# Side-chain replacements in a nanobody against cysteine dioxygenase

The target, cysteine dioxygenase from Pseudomonadota: MSRLTNLADRLLRWLLPRVAGKRKPDLTIGPLADPYLCRWYVLPRNRLFNVYLHQFWRSDDDRALHDHPWWSLSWCLRGTMVEHTIAPGGIHRRQRVRAGDVRLRTARAAHRLEVEHGAAPVYTLFITGPRLRAWGFHCPAAGWVPWQRFVAGTDDASRGLIGPGCGDEPVPDDPSNDWRKFSRKLTPWKERDHA

The starting nanobody, numbered sequentially along its chain: QVQLQESGGGLVQAGGSLRLSCAASGRTDLLPVMGWFRQAPGKEREFVAAVLRVGGNTYYADSVKGRFTISRDNAKNTVFLQMNSLKPEDTAVYYCAGGFLGEYPTEEKEYFYWGKGTQVTVSS

A model of the two together, with the target as the first chain:
Amino acid sequence: MSRLTNLADRLLRWLLPRVAGKRKPDLTIGPLADPYLCRWYVLPRNRLFNVYLHQFWRSDDDRALHDHPWWSLSWCLRGTMVEHTIAPGGIHRRQRVRAGDVRLRTARAAHRLEVEHGAAPVYTLFITGPRLRAWGFHCPAAGWVPWQRFVAGTDDASRGLIGPGCGDEPVPDDPSNDWRKFSRKLTPWKERDHA
Amino acid sequence: QVQLQESGGGLVQAGGSLRLSCAASGRTDLLPVMGWFRQAPGKEREFVAAVLRVGGNTYYADSVKGRFTISRDNAKNTVFLQMNSLKPEDTAVYYCAGGFLGEYPTEEKEYFYWGKGTQVTVSS
């Protein structure tokens, strides 16, 4: 086991009783019986930067990559995920993220996280900067769609479920082909979830 | 915060059966793993059985496999241990435990919450 993997495990075992063990998640996305993501605020939430403990139960269930309202640093503390991105030239990139791995992402960097069957839960330490933009999904034909229009509803249970999604866009024959045609064009929307 | 309370212990003749229950209060819907450990007088606490929230996978110590069955009712936040064909060697205090990890469900350090224990005594 690498030193980074050992440090991640020690940090997680230190964090769990002090954060998750003392209170329920500050945010649970997805239905309570089948959650997608649980989040604890490791520090009091603020406008400068935030530190979250994330517990992933399921893959990002979307057919599109998503971006974020802030830059982020993600440190995988336990488990394994696959990160899906689109590289220059429309190339679908799949990169395994294991315990000990760190990822730094700009707010506009679009990705999708896959939790392998039987690998749940996956734990990450997640650090964000200030909220500076709306976030959403990159649909192949429609371009950027704000998250509110993509998911089943804006309440915590519905946010983890696909609603209108990419609308009337054709369902691809090969799921991986959607990634090569993604538009990175951003459409300004009202920012209802920045608070 | 999560609190665990065991019940169902007692005195039983060898060959008999008991069903232990562990009621969890607070937020047990987020515990990836729940399990049972036991400690006989003068011995270290040892793993008995565990069950995962997702998939329902179960794990048993070799000494109880085939005789004990662990189950979980997520709707009632309750974990059960059905103990059949009991032997005097099963005499111990049985502890309910819960954890957030679940990768090594037989290891005591994977569990963060512990009940106070319930006595099981199997007479010959």

All structures and binding effects described here came from computer predictions, and none was measured.

## 1. R53K

The first candidate carried R53K in CDR2, and the predicted effect was neutral. Lysine kept the positive charge of arginine, but neither version could be placed reliably on the target, so there were no contacts to compare. The starting nanobody remained the reference, the design against which the next candidate was judged.

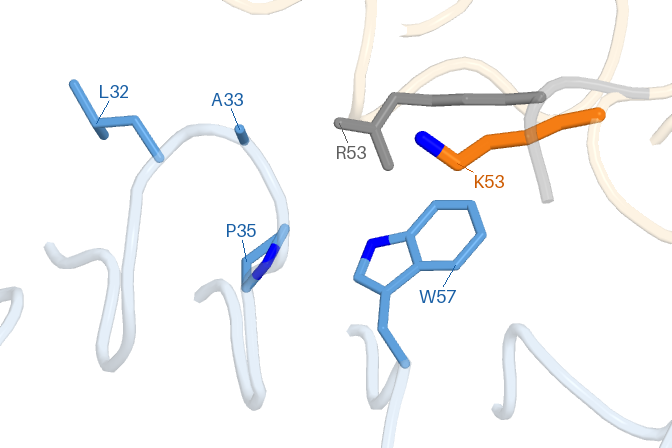
R53K, with the old side chain in gray, the new one in orange, and target residues L32, A33, P35 and W57 in blue. These views use one predicted model apiece and draw its polar contacts as dashes; the text goes by what most predictions agree on, which may be fewer bonds.

## 2. Y113A

Y113A in CDR3 also had a neutral predicted effect. The tyrosine's placement had been uncertain, and the much smaller alanine made no consistent contact with the target. The reference kept Y113.

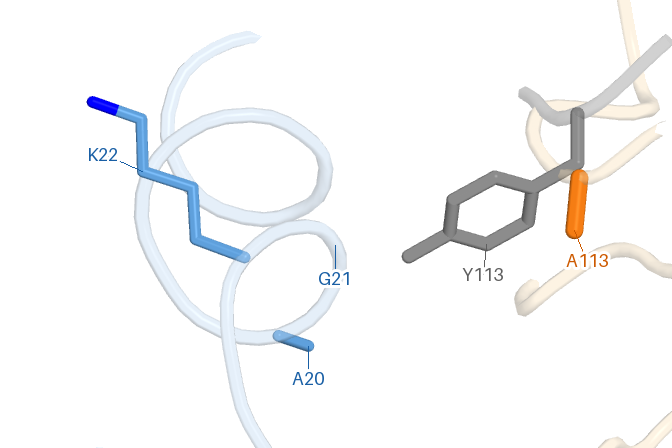
Y113A, shown with target A20, G21 and K22.

## 3. P32V

For P32V in CDR1, the predicted effect was negative, and the replacement was dropped. Valine lacks the ring with which proline restrains a backbone, but neither design had a dependable binding arrangement from which to read a cause.

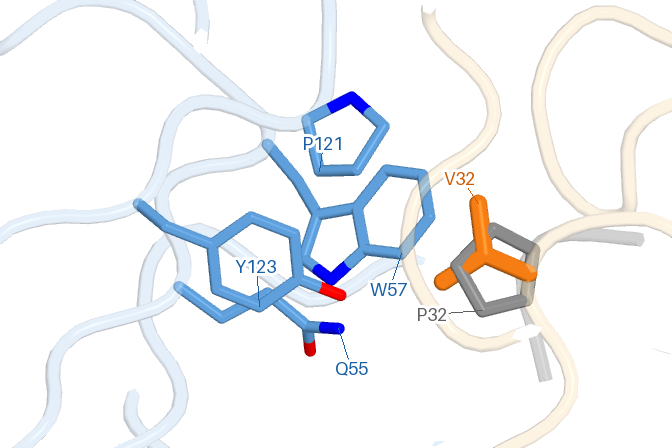
P32V, shown with target Q55, W57, P121 and Y123.

## 4. F100E

The CDR3 replacement F100E had a negative predicted effect and was discarded. It exchanged an aromatic ring for a charged group that is costly to bury. That may have mattered, although the complex was too uncertain, before and after, to tell.

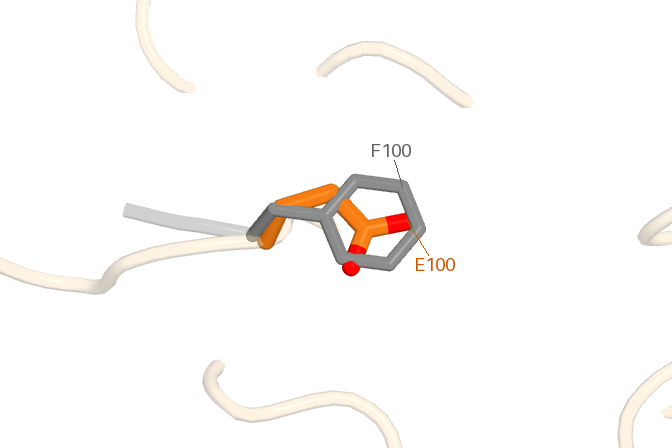
F100E, with the old binder laid onto the new pose and no target residue near enough to draw.

## 5. E103R

With E103R in CDR3, the predicted effect was neutral. Reversing the charge left the nanobody's position on the target unresolved, and the reference was unchanged.

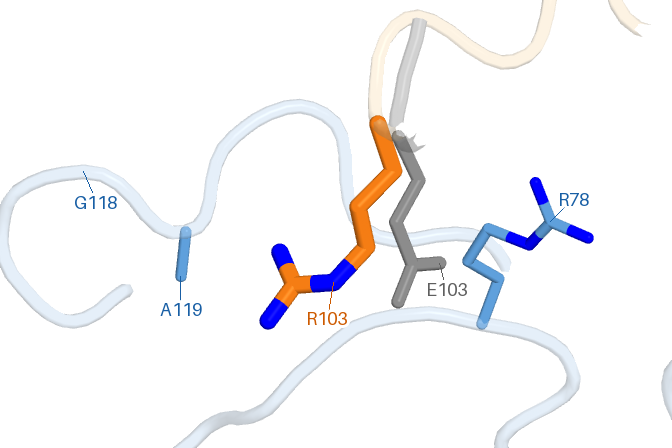
E103R, shown with target R78, G118 and A119.

## 6. E103D

At the same position, E103D had a strongly positive predicted effect. The nanobody now adopted a defined position, in which D103 formed salt bridges with target R13 and R78, despite lying near the similarly charged target D9.

Charge alone could not explain this, because the original glutamate was also acidic. Aspartate is one methylene shorter, which plausibly put its carboxylate at a better distance from the arginines. This candidate became the reference.

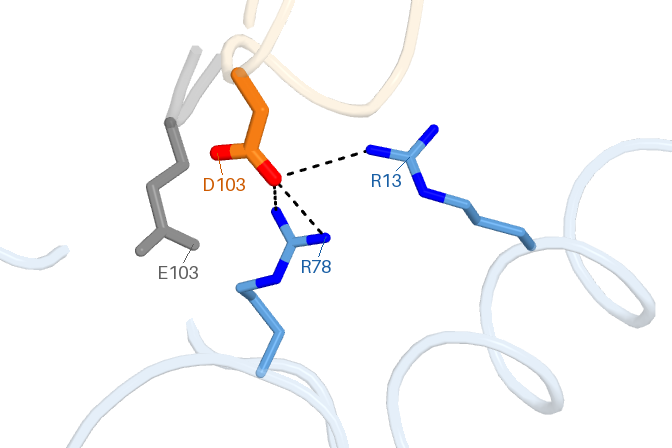
E103D, shown with target R13 and R78.

## 7. L101F

The next candidate added L101F in CDR3, for a large positive predicted effect. Leucine had rested against target R13, L16 and Y123. Phenylalanine kept those partners and also reached target L12 and R78, spanning helix and strand residues. Its broad ring probably covered this surface better, since aromatic groups can lie against both hydrocarbon and arginine side chains.

The nanobody also shifted. Its T28 and N57 gained hydrogen bonds to the backbone of target A20 and G118, respectively, and its F100 traded contact with target W40 for G21. Binder L30 left target P35, and binder V54 left target A120. L101F was carried forward.

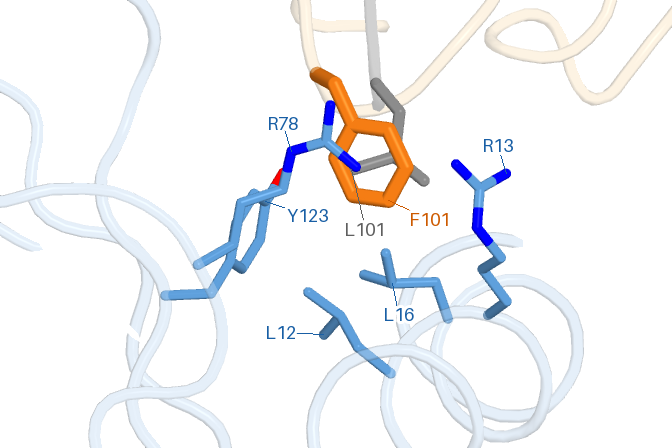
L101F, shown with target L12, R13, L16, R78 and Y123.

## 8. P32V

When P32V was tried on this reference, the predicted effect was strongly negative. Valine touched target W57 and P121 just as proline had, so the local contacts did not explain the loss.

Elsewhere, binder R27 gained contacts with target A20, R23 and K24, while the hydrogen bonds from binder T28 and N57 disappeared and binder F100 lost target A20. Proline may therefore have been holding CDR1 in a useful shape. The reference retained it.

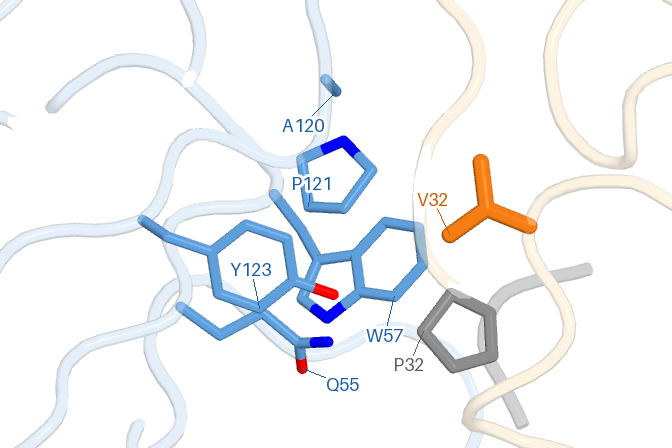
P32V, shown with target Q55, W57, A120, P121 and Y123.

## 9. V54R, G99S and F100Y

This candidate combined V54R in CDR2 with G99S and F100Y in CDR3, and the predicted effect was positive. Binder V54 had leaned on target W57. Arginine preserved that contact, adding a salt bridge to target D34 and a hydrogen bond to the backbone of target G118. It also lay against target R58, despite their like charges.

Binder Y100 kept phenylalanine's contacts with target L16 and A20, along with the hydrogen bond from its own backbone to target Y123. At target G21, a hydrogen bond to the backbone replaced simple packing. Neither glycine nor serine at binder position 99 consistently touched the target.

Binder L52 gained contact with target A119, while binder T28 and N57 lost their hydrogen bonds and binder D103 left target A120. The new polar interactions may have outweighed these losses, but no replacement could be credited individually. All three entered the reference.

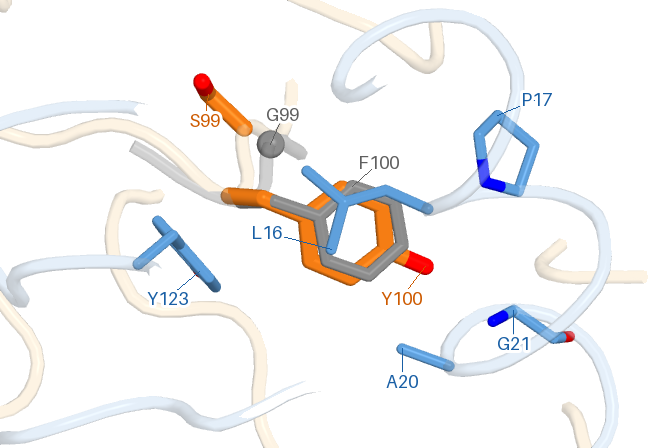
F100Y and G99S, shown with target L16, P17, A20, G21 and Y123.

## 10. P32V

On the updated reference, P32V again had a strongly negative predicted effect and was rejected. Contacts with target W57 and P121 persisted, and binder R27 and L30 found new partners. However, binder D29 lost target P25, and binder Y100 lost both its contact with target A20 and its hydrogen bond to target G21. A change in CDR1 thus appeared to disturb CDR3 as well.

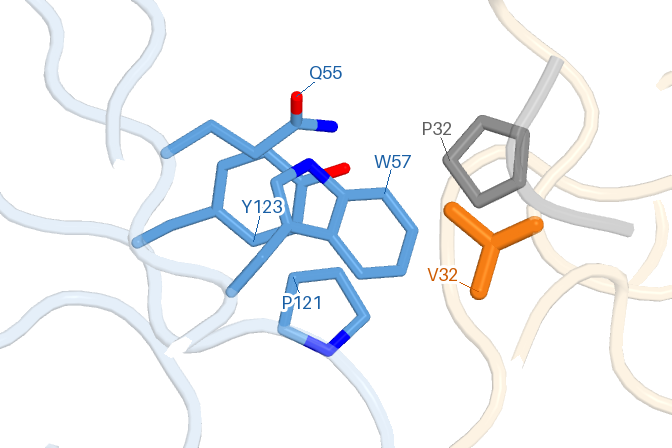
P32V, shown with target Q55, W57, P121 and Y123.

## 11. P32V, M34I and L52R

Combining P32V and M34I in CDR1 with L52R in CDR2 gave a large negative predicted effect. Valine kept proline's partners, and binder position 34 had no regular target contact with either side chain. Binder R52 exchanged leucine's contact with target A119 for a hydrogen bond to the backbone of target A120.

Binder D29, Y100 and F112 lost contact with target P25, A20 and L16, respectively. The resemblance to P32V alone made it the likeliest cause, although the other replacements were not tested separately. None was kept.

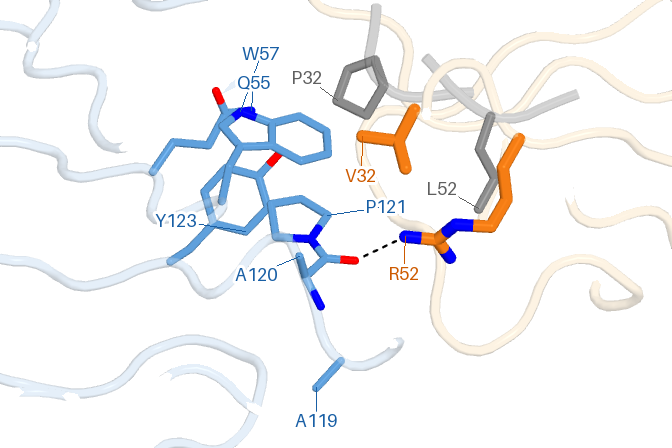
P32V and L52R, shown with target Q55, W57, A119, A120, P121 and Y123.

## 12. L30S

The predicted effect of L30S in CDR1 was neutral. Neither leucine nor the small, polar serine had a stable target partner, which probably explained why such different chemistry was tolerated. L30 stayed in the reference.

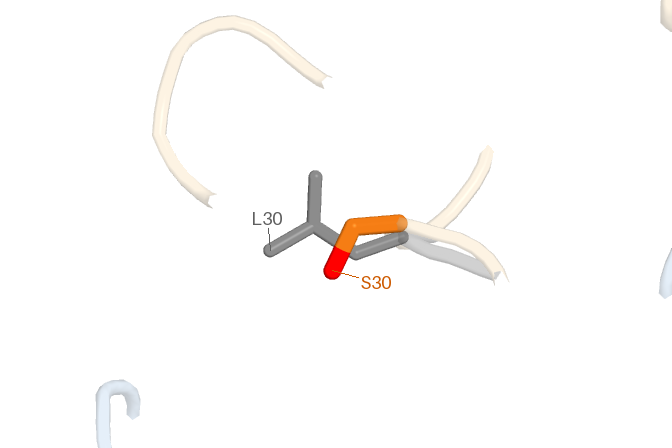
L30S, with no target residue near enough to draw.

## 13. N57T

N57T in CDR2 had no appreciable predicted effect and was not adopted. Asparagine had only grazed target A119, and threonine made no lasting contact, so there was apparently little to lose.

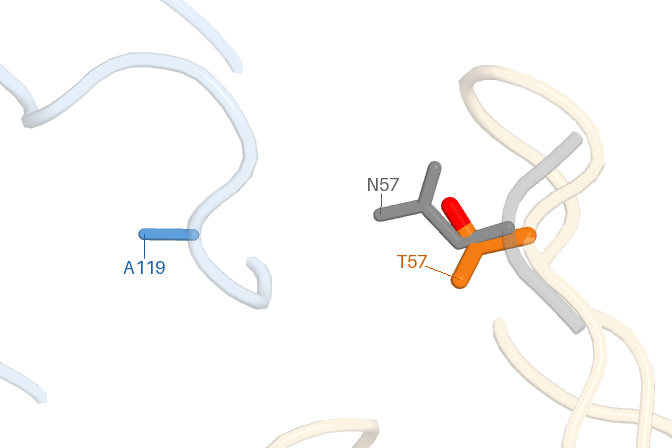
N57T, shown with target A119.

## 14. Y100W

For Y100W in CDR3, the predicted effect was neutral. Tryptophan retained the contacts with target L16 and A20, and its backbone still bonded to target Y123. It lay against target G21 without tyrosine's hydrogen bond, suggesting that extra ring surface compensated for the missing polar interaction. The reference kept Y100.

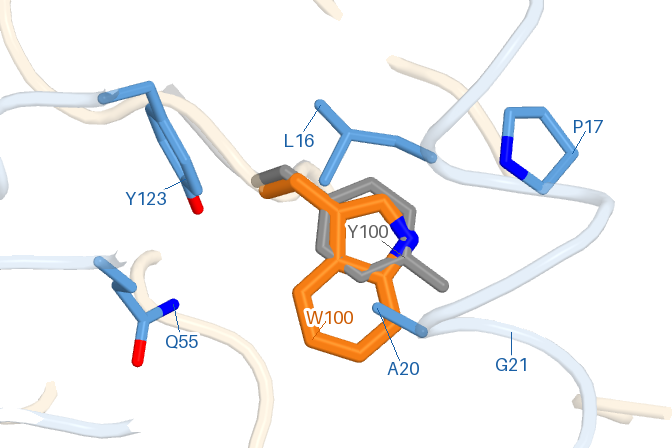
Y100W, shown with target L16, P17, A20, G21, Q55 and Y123.

## 15. P32V, L52R and P105L

This candidate joined P32V and L52R with P105L in CDR3, and its predicted effect was negative. Valine still met target W57 and P121, whereas binder R52 merely brushed target G118 and A120 in place of leucine's contact with A119. Binder position 105 had no consistent partner before or after.

Binder R27 and L30 gained contacts along target R23 to P25, but binder D29 lost target P25 and binder R53 lost target W57. Altered CDR1 geometry was again a plausible cause, though the individual contributions could not be separated. The reference stood.

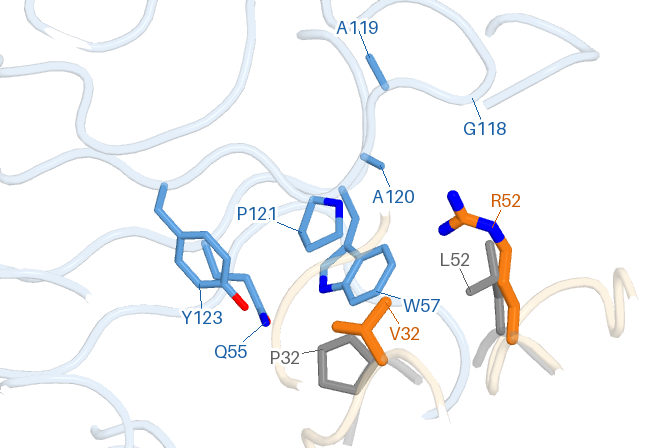
P32V and L52R, shown with target Q55, W57, G118 to P121, and Y123.

## 16. R27K, T28D and K109F

Together, R27K and T28D in CDR1 and K109F in CDR3 had a strongly negative predicted effect. In the reference, binder R27 and K109 had used their backbones to hydrogen-bond with target K24 and R13, respectively, while binder T28 nestled against target G21, K22 and R23.

The candidate could no longer be positioned reliably, so the damage could not be traced to any one replacement. Even with an acid introduced beside a basic target loop, an apparently sensible match, this combination was rejected.

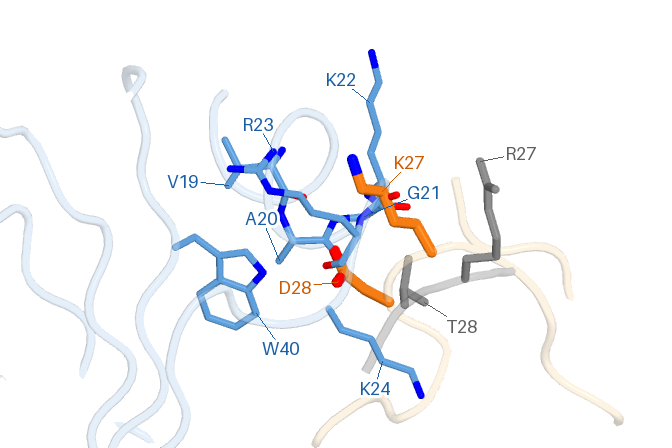
T28D and R27K, with the candidate laid onto the earlier design's pose beside target V19 to K24 and W40.

## 17. Y104F

Y104F in CDR3 was neutral in its predicted effect. Both rings made only glancing contact with target R78, suggesting that the hydroxyl contributed little. Y104 was retained.

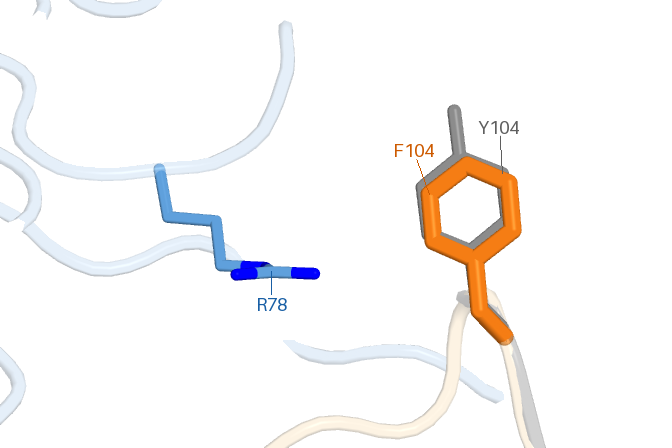
Y104F, shown with target R78.

## What the predictions favored

The best design was candidate 9, carrying V54R, G99S, F100Y, L101F and E103D. Their combined predicted effect relative to the start was strongly positive, and the interface was modelled with confidence.

Its sequence: QVQLQESGGGLVQAGGSLRLSCAASGRTDLLPVMGWFRQAPGKEREFVAAVLRRGGNTYYADSVKGRFTISRDNAKNTVFLQMNSLKPEDTAVYYCAGSYFGDYPTEEKEYFYWGKGTQVTVSS

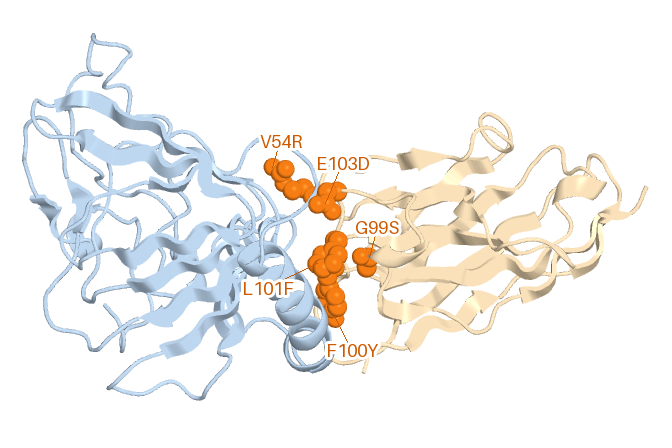
The whole final complex, with the target in pale blue, the binder in pale orange, and side chains that differ from the start as orange spheres.

The clearest predicted gains came from CDR3, facing the target surface around R13, L16, R78 and Y123. There, the predictions favored a short acid at binder position 103 and phenylalanine at 101. In the final complex, binder D103 paired with target R78, binder E110 paired with target R13 and R78, and binder F112 covered target R13, L16 and P17. Binder position 100 suited an aromatic ring, with tyrosine and tryptophan faring alike.

In CDR2, binder R53 and R54 met target W57, and the long, basic R54 reached target D34, although it was only tested in combination. In CDR1, binder residues 27 to 29 followed the target loop from G21 to P25, and proline was consistently preferred to valine at binder position 32.

The predictions argued against P32V, against glutamate at 100 in the starting design, and against combining R27K, T28D and K109F. Replacements at binder positions 30, 57 and 104, which had little or no target contact, were tolerated but brought no predicted gain.